Editing an antibody Fv against an archaeal HEPN domain protein

The target, a HEPN domain-containing protein from a Euryarchaeota archaeon: MAIRPETKVWWGQAQRDFAIARLTHGERAYDAAVFFCEQASQKALKALILHRTAKMPPRIHNLPELGRLVGVPAKLSRFLAELQPHYIRTRYPDAAGAVTNKIYDGRLSLHFQRGTEKVLDWVRSRLR

The starting Fv: VH: EVQLVESGGGLVQPKGSLKLSCATSGFTFNEHFMHWVRQAPGKDLEWVARIINGGNFQATYYAASVKDRITISRDDSQSMLYLEMNSLRSEDTAMYYCVRVDFGNPSIGMDFWGQGTTLTVSS VL: EIQMTQTTSSLSASLGDRVTISCRASQDISSYLNWYQQQPDGAVKLLIYYASSPYSGVPSRFSGSGSGTDYSLTITNLEQEDIATYFCQQDDRSRVTFGGGTKLEIK

Predicted starting complex, target first:
Amino acid sequence: MAIRPETKVWWGQAQRDFAIARLTHGERAYDAAVFFCEQASQKALKALILHRTAKMPPRIHNLPELGRLVGVPAKLSRFLAELQPHYIRTRYPDAAGAVTNKIYDGRLSLHFQRGTEKVLDWVRSRLR
Amino acid sequence: EVQLVESGGGLVQPKGSLKLSCATSGFTFNEHFMHWVRQAPGKDLEWVARIINGGNFQATYYAASVKDRITISRDDSQSMLYLEMNSLRSEDTAMYYCVRVDFGNPSIGMDFWGQGTTLTVSS
Amino acid sequence: EIQMTQTTSSLSASLGDRVTISCRASQDISSYLNWYQQQPDGAVKLLIYYASSPYSGVPSRFSGSGSGTDYSLTITNLEQEDIATYFCQQDDRSRVTFGGGTKLEIK
Repeated sequence: MAIRPETKVWWGQAQRDFAIARLTHGERAYDAAVFFCEQASQKALKALILHRTAKMPPRIHNLPELGRLVGVPAKLSRFLAELQPHYIRTRYPDAAGAVTNKIYDGRLSLHFQRGTEKVLDWVRSRLR
Repeated sequence: EVQLVESGGGLVQPKGSLKLSCATSGFTFNEHFMHWVRQAPGKDLEWVARIINGGNFQATYYAASVKDRITISRDDSQSMLYLEMNSLRSEDTAMYYCVRVDFGNPSIGMDFWGQGTTLTVSS
Repeated sequence: EIQMTQTTSSLSASLGDRVTISCRASQDISSYLNWYQQQPDGAVKLLIYYASSPYSGVPSRFSGSGSGTDYSLTITNLEQEDIATYFCQQDDRSRVTFGGGTKLEIK
């Protein structure tokens, strides 16, 4: 099954954002790494929505809702719910109530990277 | 067809400067990470630098051996990659490859390599 | 910085043989390991990415395996065109390193 050019763009950007998450983790910029994990997950789910519907992805930032729309497994749905609060925290430090670099460490960053990798692998299997 | 064509190599004196260029075509340049990789005569491959573009995010990464002497840059409107080298040393003598990154699986592979351009730093 | 070691710098084998080239990382690289073939004329091709995934168009006689710190490339049914130097490369963090290479020759 051929992947539409628009789907390839969203999917490519998801993979690029995940690569950036790994790179920023290597520089110990763990808040940036988590930010890009959220972005990669969001764009991957939107790529799959576009793939299935041939319509522009919704302007939704809620990861659990995006996951529900494409039918992610329960384990990935729980991961997306866990990742969702960091959409706000990594973009708006005053909303987090603390300096972001004290909230995010290498263990937490790696945790979100592992989960995001599973989301991307799951979406990839559905883009064929 | 993906093409990566390096240019700007040549003979330079120690402590001199040189700017390498890589003209790219056949793919959407601004969506790819790019690298410079070098190989001294008879030696191993050595990664030099990486430049990434993630929309509003741009970053450069350098091997420790070249940090502070070398600048990687890109011009997305012209699909060009550059390597500006200053304070050149004899150990910088090498073939320099322009390299594209594939966004397949999570591991980022260097899937297209140019033919290279040679930099020679006189004794 | 992560060091990549290929303890065998040169390997000699016969056509039709099975050969295994080893690569060891100085720390766990979580399978972010690629294999490249450099032909005698200098041309470089990606063979395997993410330790075991073949790149598009790579013959099935090439396979990768391993995890953690220990990785290997296996070539079965060795052919004349496989004369080349083989490099492993890690990309687990912000900096990239290559192994020293293993030159494959046919007896």

The site is mostly helical, spanning Q15 to E27 and extending to neighbours such as F36 and E117. Binder residues carry H: or L: for the heavy or light chain, numbered sequentially along each, and target residues have no prefix. All structures and outcomes here are computed, with no experimental check.

At the start, H:F33, H:R50, H:I52, H:F57 and H:Y61 cover a largely hydrophobic patch around I20 and L23, while H:F103 lies against Q15 and R16. The light chain supplies hydrogen bonds to R22, E27 and E117. This design is the initial running best.

In trial 1, H:I52V/H:G54K/H:N105R appears strongly detrimental to predicted binding. H:I52 rests on I20 and L23, H:G54 grazes R16 and I20, and H:N105 has no stable partner. The variant cannot be placed reliably, so any explanation is inference: valine may cover the patch less well, and lysine may be repelled by R16.

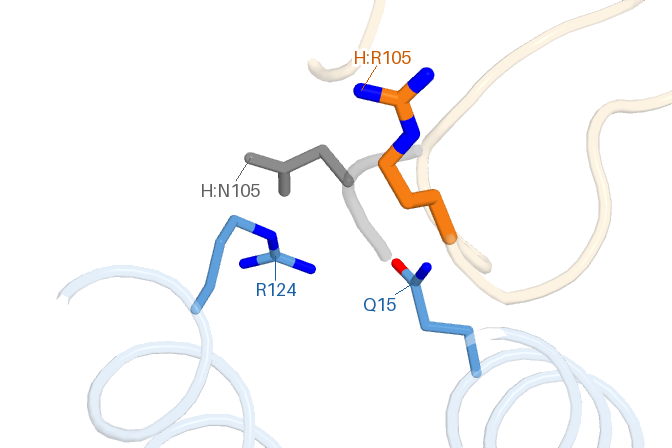
H:N105R overlaid on the earlier pose near Q15 and R124, with the old side chain gray, the new one orange and target residues blue. These views use one predicted model apiece and draw its polar contacts as dashes; only those that persist from model to model count as bonds in the text.

Trial 2, H:N56Y/H:N105R, makes a poorer predicted binder than the running best. Neither asparagine holds the target steadily, and the variant's pose is uncertain. Both replacements are bulkier, but the contacts don't explain the loss.

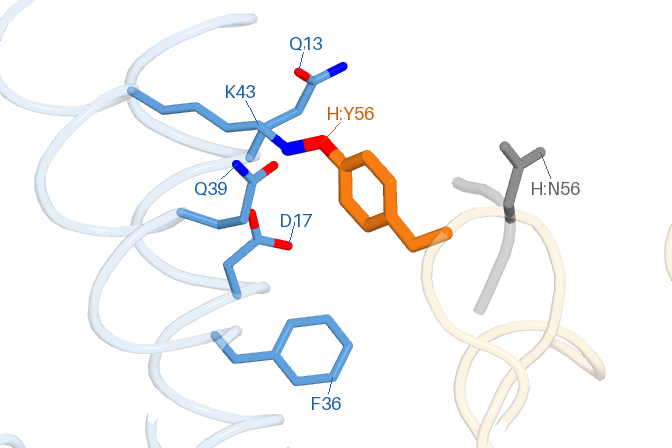
H:N56Y with Q13, D17, F36, Q39 and K43.

For trial 3, H:N56Y/H:F103V, the computed outcome is a large loss. H:F103 in CDR-H3 lies against Q15 and R16 and hydrogen-bonds to Q15 through backbone. With the ring gone, no dependable pose emerges. Perhaps this version of the loop has too little other grip to spare it.

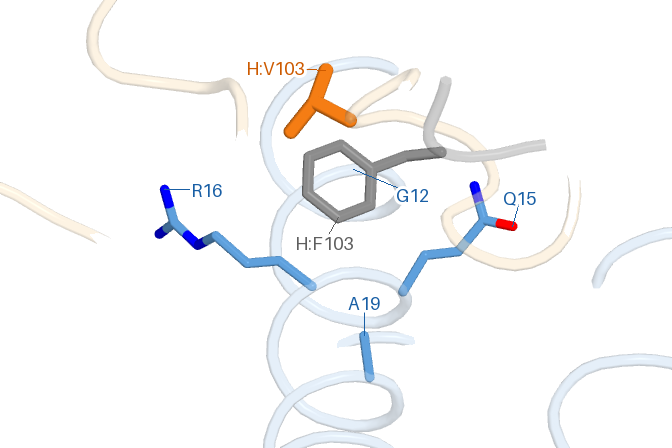
H:F103V overlaid on the earlier pose, with G12, Q15, R16 and A19.

Trial 4, H:F57M/H:F103K/L:D92N, weakens modelled binding. Methionine keeps H:F57's contacts with I20 and F36 but drops T24, and H:I52 loses L23. H:K103 makes no lasting contact, plausibly because a positive charge sits poorly near R16. L:N92 turns a glancing touch on R22 into a backbone hydrogen bond, which apparently does not compensate.

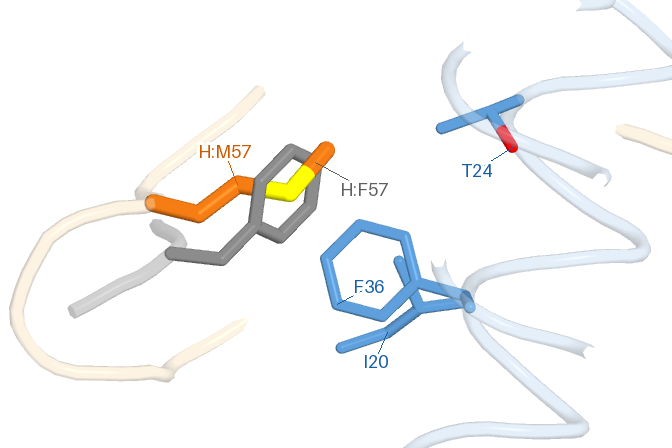
H:F57M with I20, T24 and F36.

Trial 5, H:N105R/H:P106A, is predicted to strengthen binding. Neither position had a steady contact before. Now H:R105 forms a backbone hydrogen bond to Q15 and lies along R124 despite their like charges, while H:A106 fits against F18 and A19 and makes a backbone hydrogen bond to R22. H:I108 reaches L23 and L:D91 gains a salt bridge to R22, though H:F103 stops packing against Q15.

Since H:N105R also featured in losing variants, replacing the rigid proline may be what lets the loop settle against the helix, but H:P106A is never tried alone. Both edits join the running best.

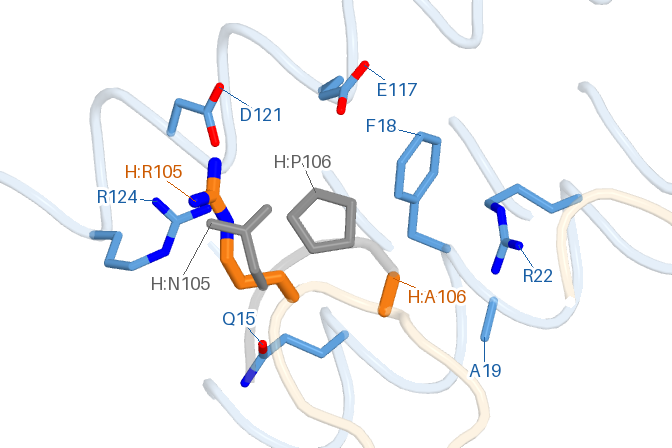
H:P106A and H:N105R with Q15, F18, A19, R22, E117, D121 and R124.

Trial 6 is H:G54Y/H:A106V/H:I108W, and the predicted hold becomes much looser. H:G54 skims R16 and I20, H:A106 sits against F18 and A19, and H:I108 touches L23. All grow larger, and no trustworthy pose remains. Crowding is a reasonable guess, though no single edit can be blamed.

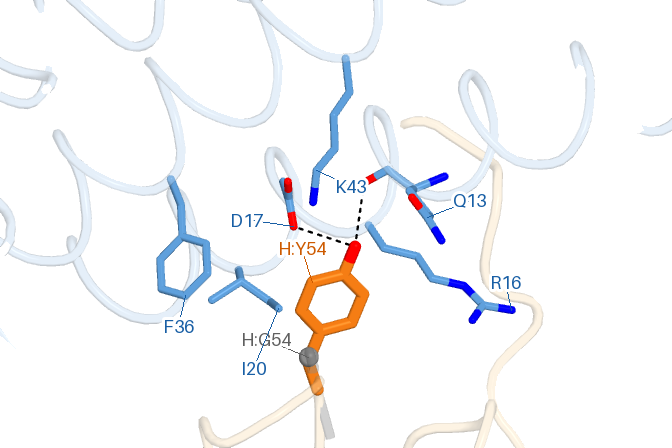
H:G54Y with Q13, R16, D17, I20, F36 and K43.

In trial 7, H:R105P/H:A106T appears very harmful to modelled binding. These positions make the backbone hydrogen bonds to Q15 and R22, and the variant has no settled placement. Proline restricts the backbone and lacks an amide hydrogen, while threonine, like valine, adds a branch where alanine fits closely. Either could unseat the loop.

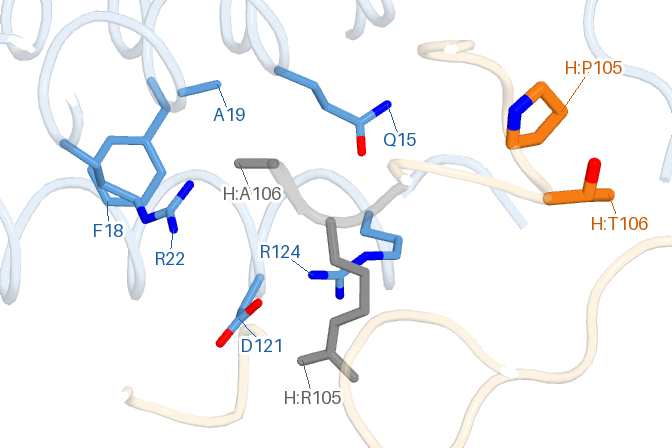
H:R105P and H:A106T overlaid on the earlier pose, with Q15, F18, A19, R22, D121 and R124.

Relative to the running best, trial 8, H:I108L/L:S94N, gives a poorer predicted binder. Leucine contacts R22 where isoleucine contacted L23. L:N94 keeps serine's contact with G26 and hydrogen bond to E27, and adds packing and a hydrogen bond at L23. However, the pose shifts. H:G54 and H:F57 gain backbone hydrogen bonds to R16 and H:F103 regains Q15, but H:F33 leaves R16 and I20, and H:R50 leaves L23. The new bonds seem a poor trade for that packing.

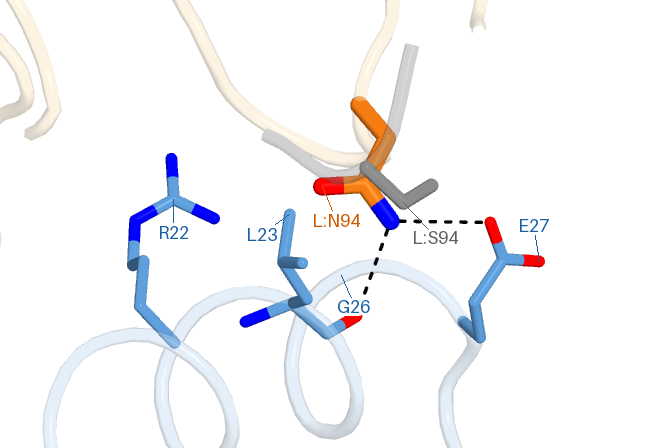
L:S94N with R22, L23, G26 and E27.

The predicted result of trial 9, H:F103L/H:R105Q, is a large loss. H:F103 covers R16 and A19, and H:R105 engages Q15 and R124. Glutamine removes the like-charge pairing, yet the variant finds no reliable pose. Arginine's length and flat guanidinium group may be worth more than the repulsion costs, although the leucine could also be responsible.

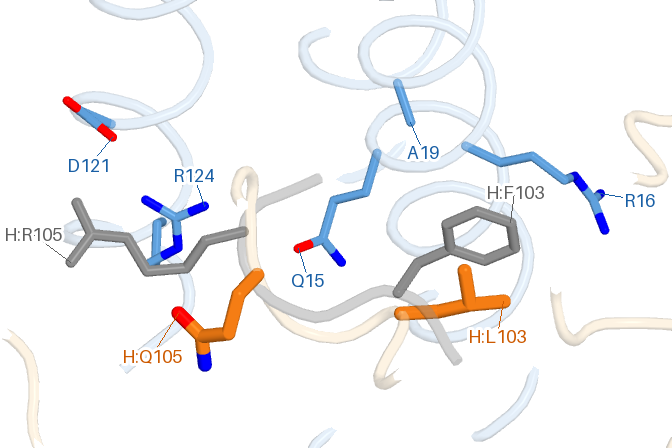
H:R105Q and H:F103L with Q15, R16, A19, D121 and R124.

Trial 10, H:G55I/L:Y32F, sharply weakens computed binding. H:G55 only brushes R16, L:Y32 leans on R22, and the edited Fv cannot be placed with confidence. The CDR-H2 turn may need glycine's flexibility. Phenylalanine also lacks the hydroxyl that could reach E117, which L:Y32 hydrogen-bonds in the starting design.

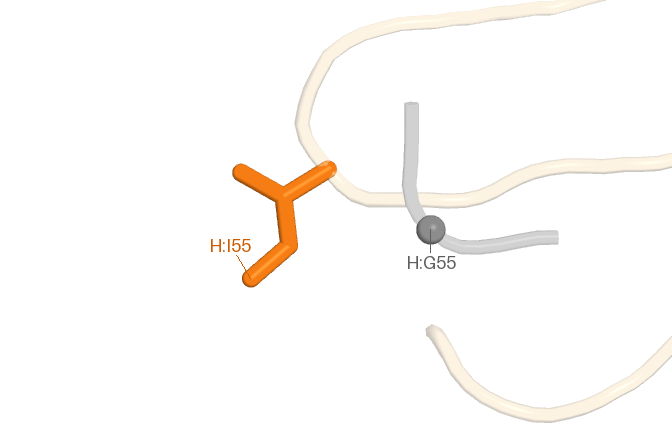
H:G55I overlaid on the earlier pose, with no target residue near enough to draw.

Trial 11, H:F33Y/H:F57A/H:R105K, is predicted to weaken binding greatly. H:F33 covers R16, I20 and L23, H:F57 covers I20, T24 and F36, and H:R105 meets Q15 and R124. The new pose is unresolved. Adding a hydroxyl to one ring and deleting the other plausibly spoils the hydrophobic patch, while lysine keeps the charge without arginine's shape.

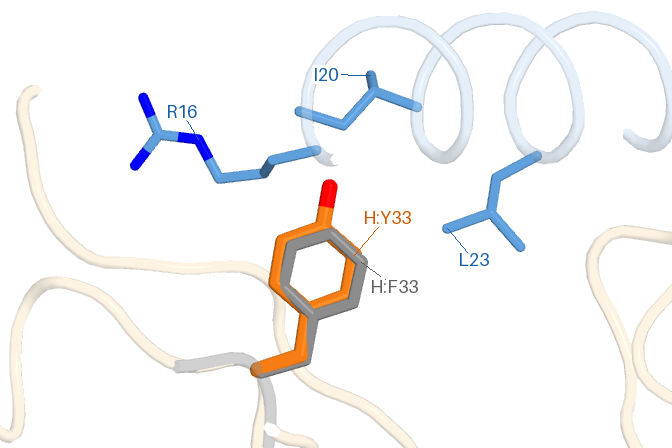
H:F33Y overlaid on the earlier pose, with R16, I20 and L23.

With trial 12, H:N56Y/H:F103V/H:G109V, the modelled hold gets tighter. H:Y56 reaches F36, where asparagine had no partner, and H:V103 sits on Q15 and A19 in place of phenylalanine's R16 and A19. Position H:109 stays clear of the target. H:F57 trades I20 for A32 and H:Q58 gains a hydrogen bond to E27, while H:I52 loses L23 and H:A106 loses A19.

The first two edits lost heavily in trial 3, so context matters. The loop anchored by H:R105 and H:A106 may no longer need the ring, or H:V109 may help shape it. All three edits are carried forward.

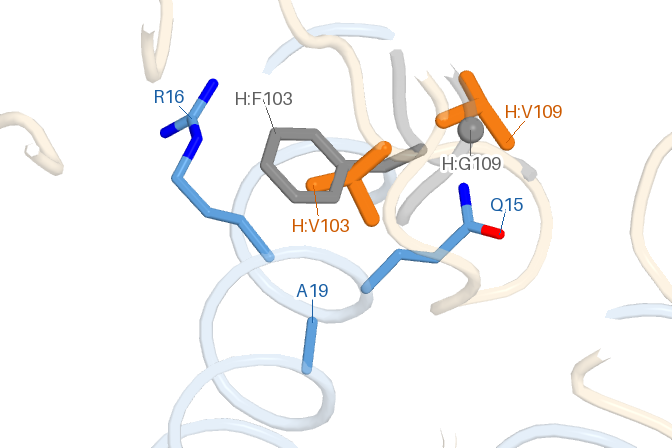
H:F103V and H:G109V with Q15, R16 and A19.

In trial 13, H:V103T/L:D91E/L:S94T appears highly detrimental to predicted binding. H:V103 touches Q15 and A19, L:D91 makes the salt bridge to R22, and L:S94 nestles against L23, G26 and E27. The edits look conservative, yet no credible pose survives. Threonine brings polarity next to A19, glutamate may overshoot R22, and an extra methyl may crowd G26.

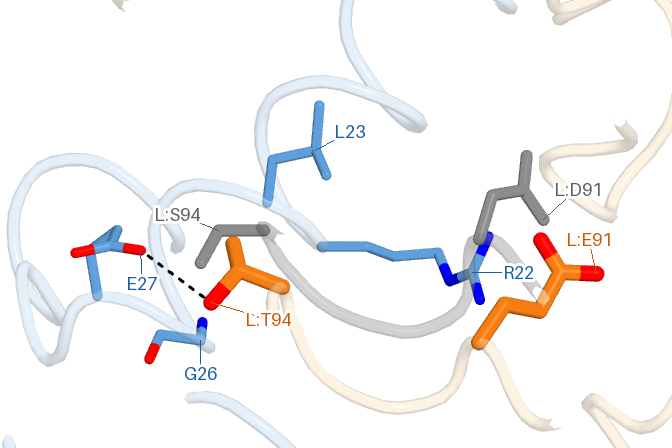
L:S94T and L:D91E with R22, L23, G26 and E27.

Trial 14, H:R105L/L:R95Y, makes a far poorer predicted binder. Leucine only grazes Q15 and R124, giving up arginine's packing and backbone hydrogen bond. L:Y95 forms a hydrogen bond to E27, which L:R95 scarcely reached, but the pose moves. H:F33 loses I20, H:V103 loses Q15 and H:Q58 loses its bond to E27. Again, removing the like charge brings no net benefit in combination.

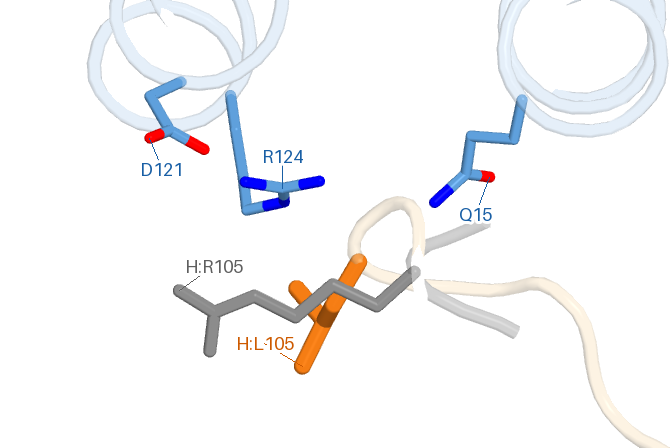
H:R105L with Q15, D121 and R124.

Trial 15, L:Y32Q/L:S94F, produces a large loss in computed binding. L:Y32 rests on R22 and hydrogen-bonds to E117, while L:S94 hydrogen-bonds to E27. The variant's placement is unreliable. Glutamine offers arginine no aromatic face, and phenylalanine has no hydroxyl and is probably too big for serine's spot.

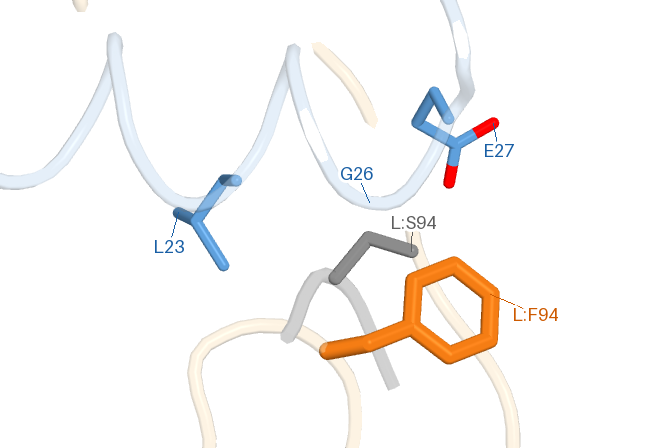
L:S94F with L23, G26 and E27.

Trial 16, H:G104L/L:V96A, improves predicted binding. Leucine merely brushes Q15, as glycine did, and L:96 has no steady contact with either side chain. The gain seen is nearby, where H:A106 adds a backbone hydrogen bond to Q15. An indirect effect on loop shape is possible, but the contacts don't reveal which edit matters. Both enter the running best.

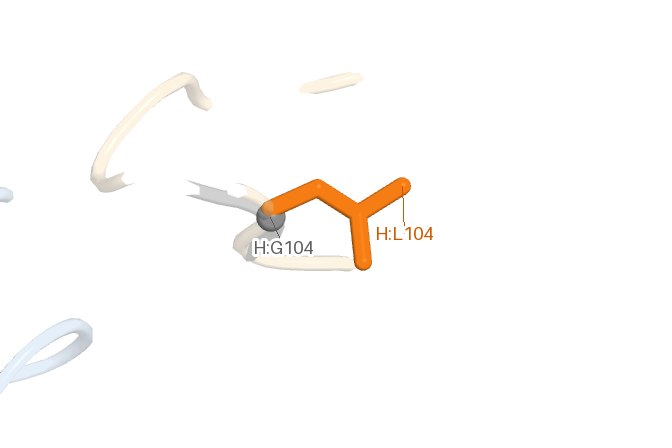
H:G104L, with no target residue near enough to draw.

Trial 17, H:N53D/L:D92Y, is predicted to leave binding about the same. Aspartate converts H:N53's hydrogen bond with R16 into a salt bridge, and L:Y92 makes a backbone hydrogen bond to R22, which L:D92 hardly touched. H:Y56 bonds to D17 and L:R93 reaches H25 and G26, but H:F57 loses T24 and H:Q58 loses E27. Gains and losses seem to cancel, and the edits are not kept.

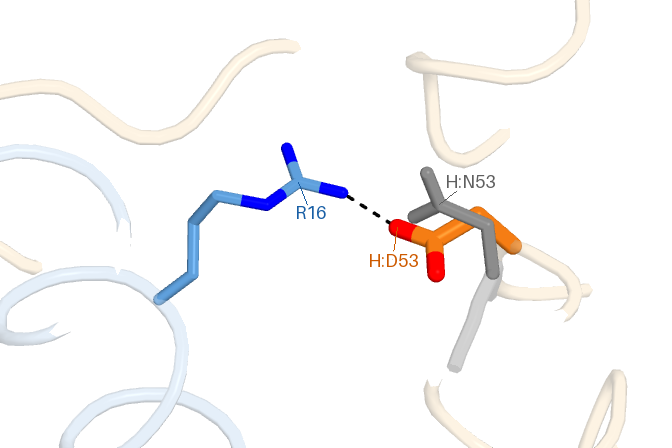
H:N53D with R16.

The overall best is the trial 16 design, carrying H:N56Y/H:F103V/H:G104L/H:N105R/H:P106A/H:G109V/L:V96A. It has a confidently modelled interface and is predicted to bind far better than the start.

Its sequence: VH: EVQLVESGGGLVQPKGSLKLSCATSGFTFNEHFMHWVRQAPGKDLEWVARIINGGYFQATYYAASVKDRITISRDDSQSMLYLEMNSLRSEDTAMYYCVRVDVLRASIVMDFWGQGTTLTVSS VL: EIQMTQTTSSLSASLGDRVTISCRASQDISSYLNWYQQQPDGAVKLLIYYASSPYSGVPSRFSGSGSGTDYSLTITNLEQEDIATYFCQQDDRSRATFGGGTKLEIK

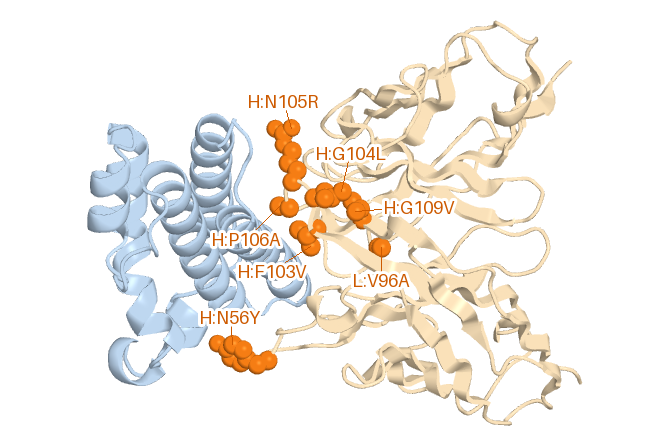
The whole final complex, with the target pale blue, the binder pale orange and side chains changed from the start as orange spheres.

So what does this target want? Every edit comes bundled with others, so preferences at single positions are inferences. The predictions favor a CDR-H3 seated against Q15, F18, A19 and R22 and secured by backbone hydrogen bonds. That means a small alanine at H:106, arginine at H:105 alongside R124, and isoleucine at H:108 over A19 and L23. Once that loop is anchored, nonpolar valine suits H:103.

They also favor broad packing from H:F33 and H:I52 on I20, H:R50 and H:Y61 on L23, and H:F57 on T24, A29 and A32. The charged residues around that patch want well-placed polar partners: L:D91 and the L:Y32 ring for R22, L:Y32 and L:Y50 for E117, H:Q58 and a small L:S94 for E27, and H:N53 for R16.

The predictions argue against enlarging H:G54, H:G55 or L:S94, putting branched side chains at H:106, making H:103 polar, or replacing H:R105 just because it faces another arginine. They also give little reason to chase an extra hydrogen bond or salt bridge when it costs existing packing.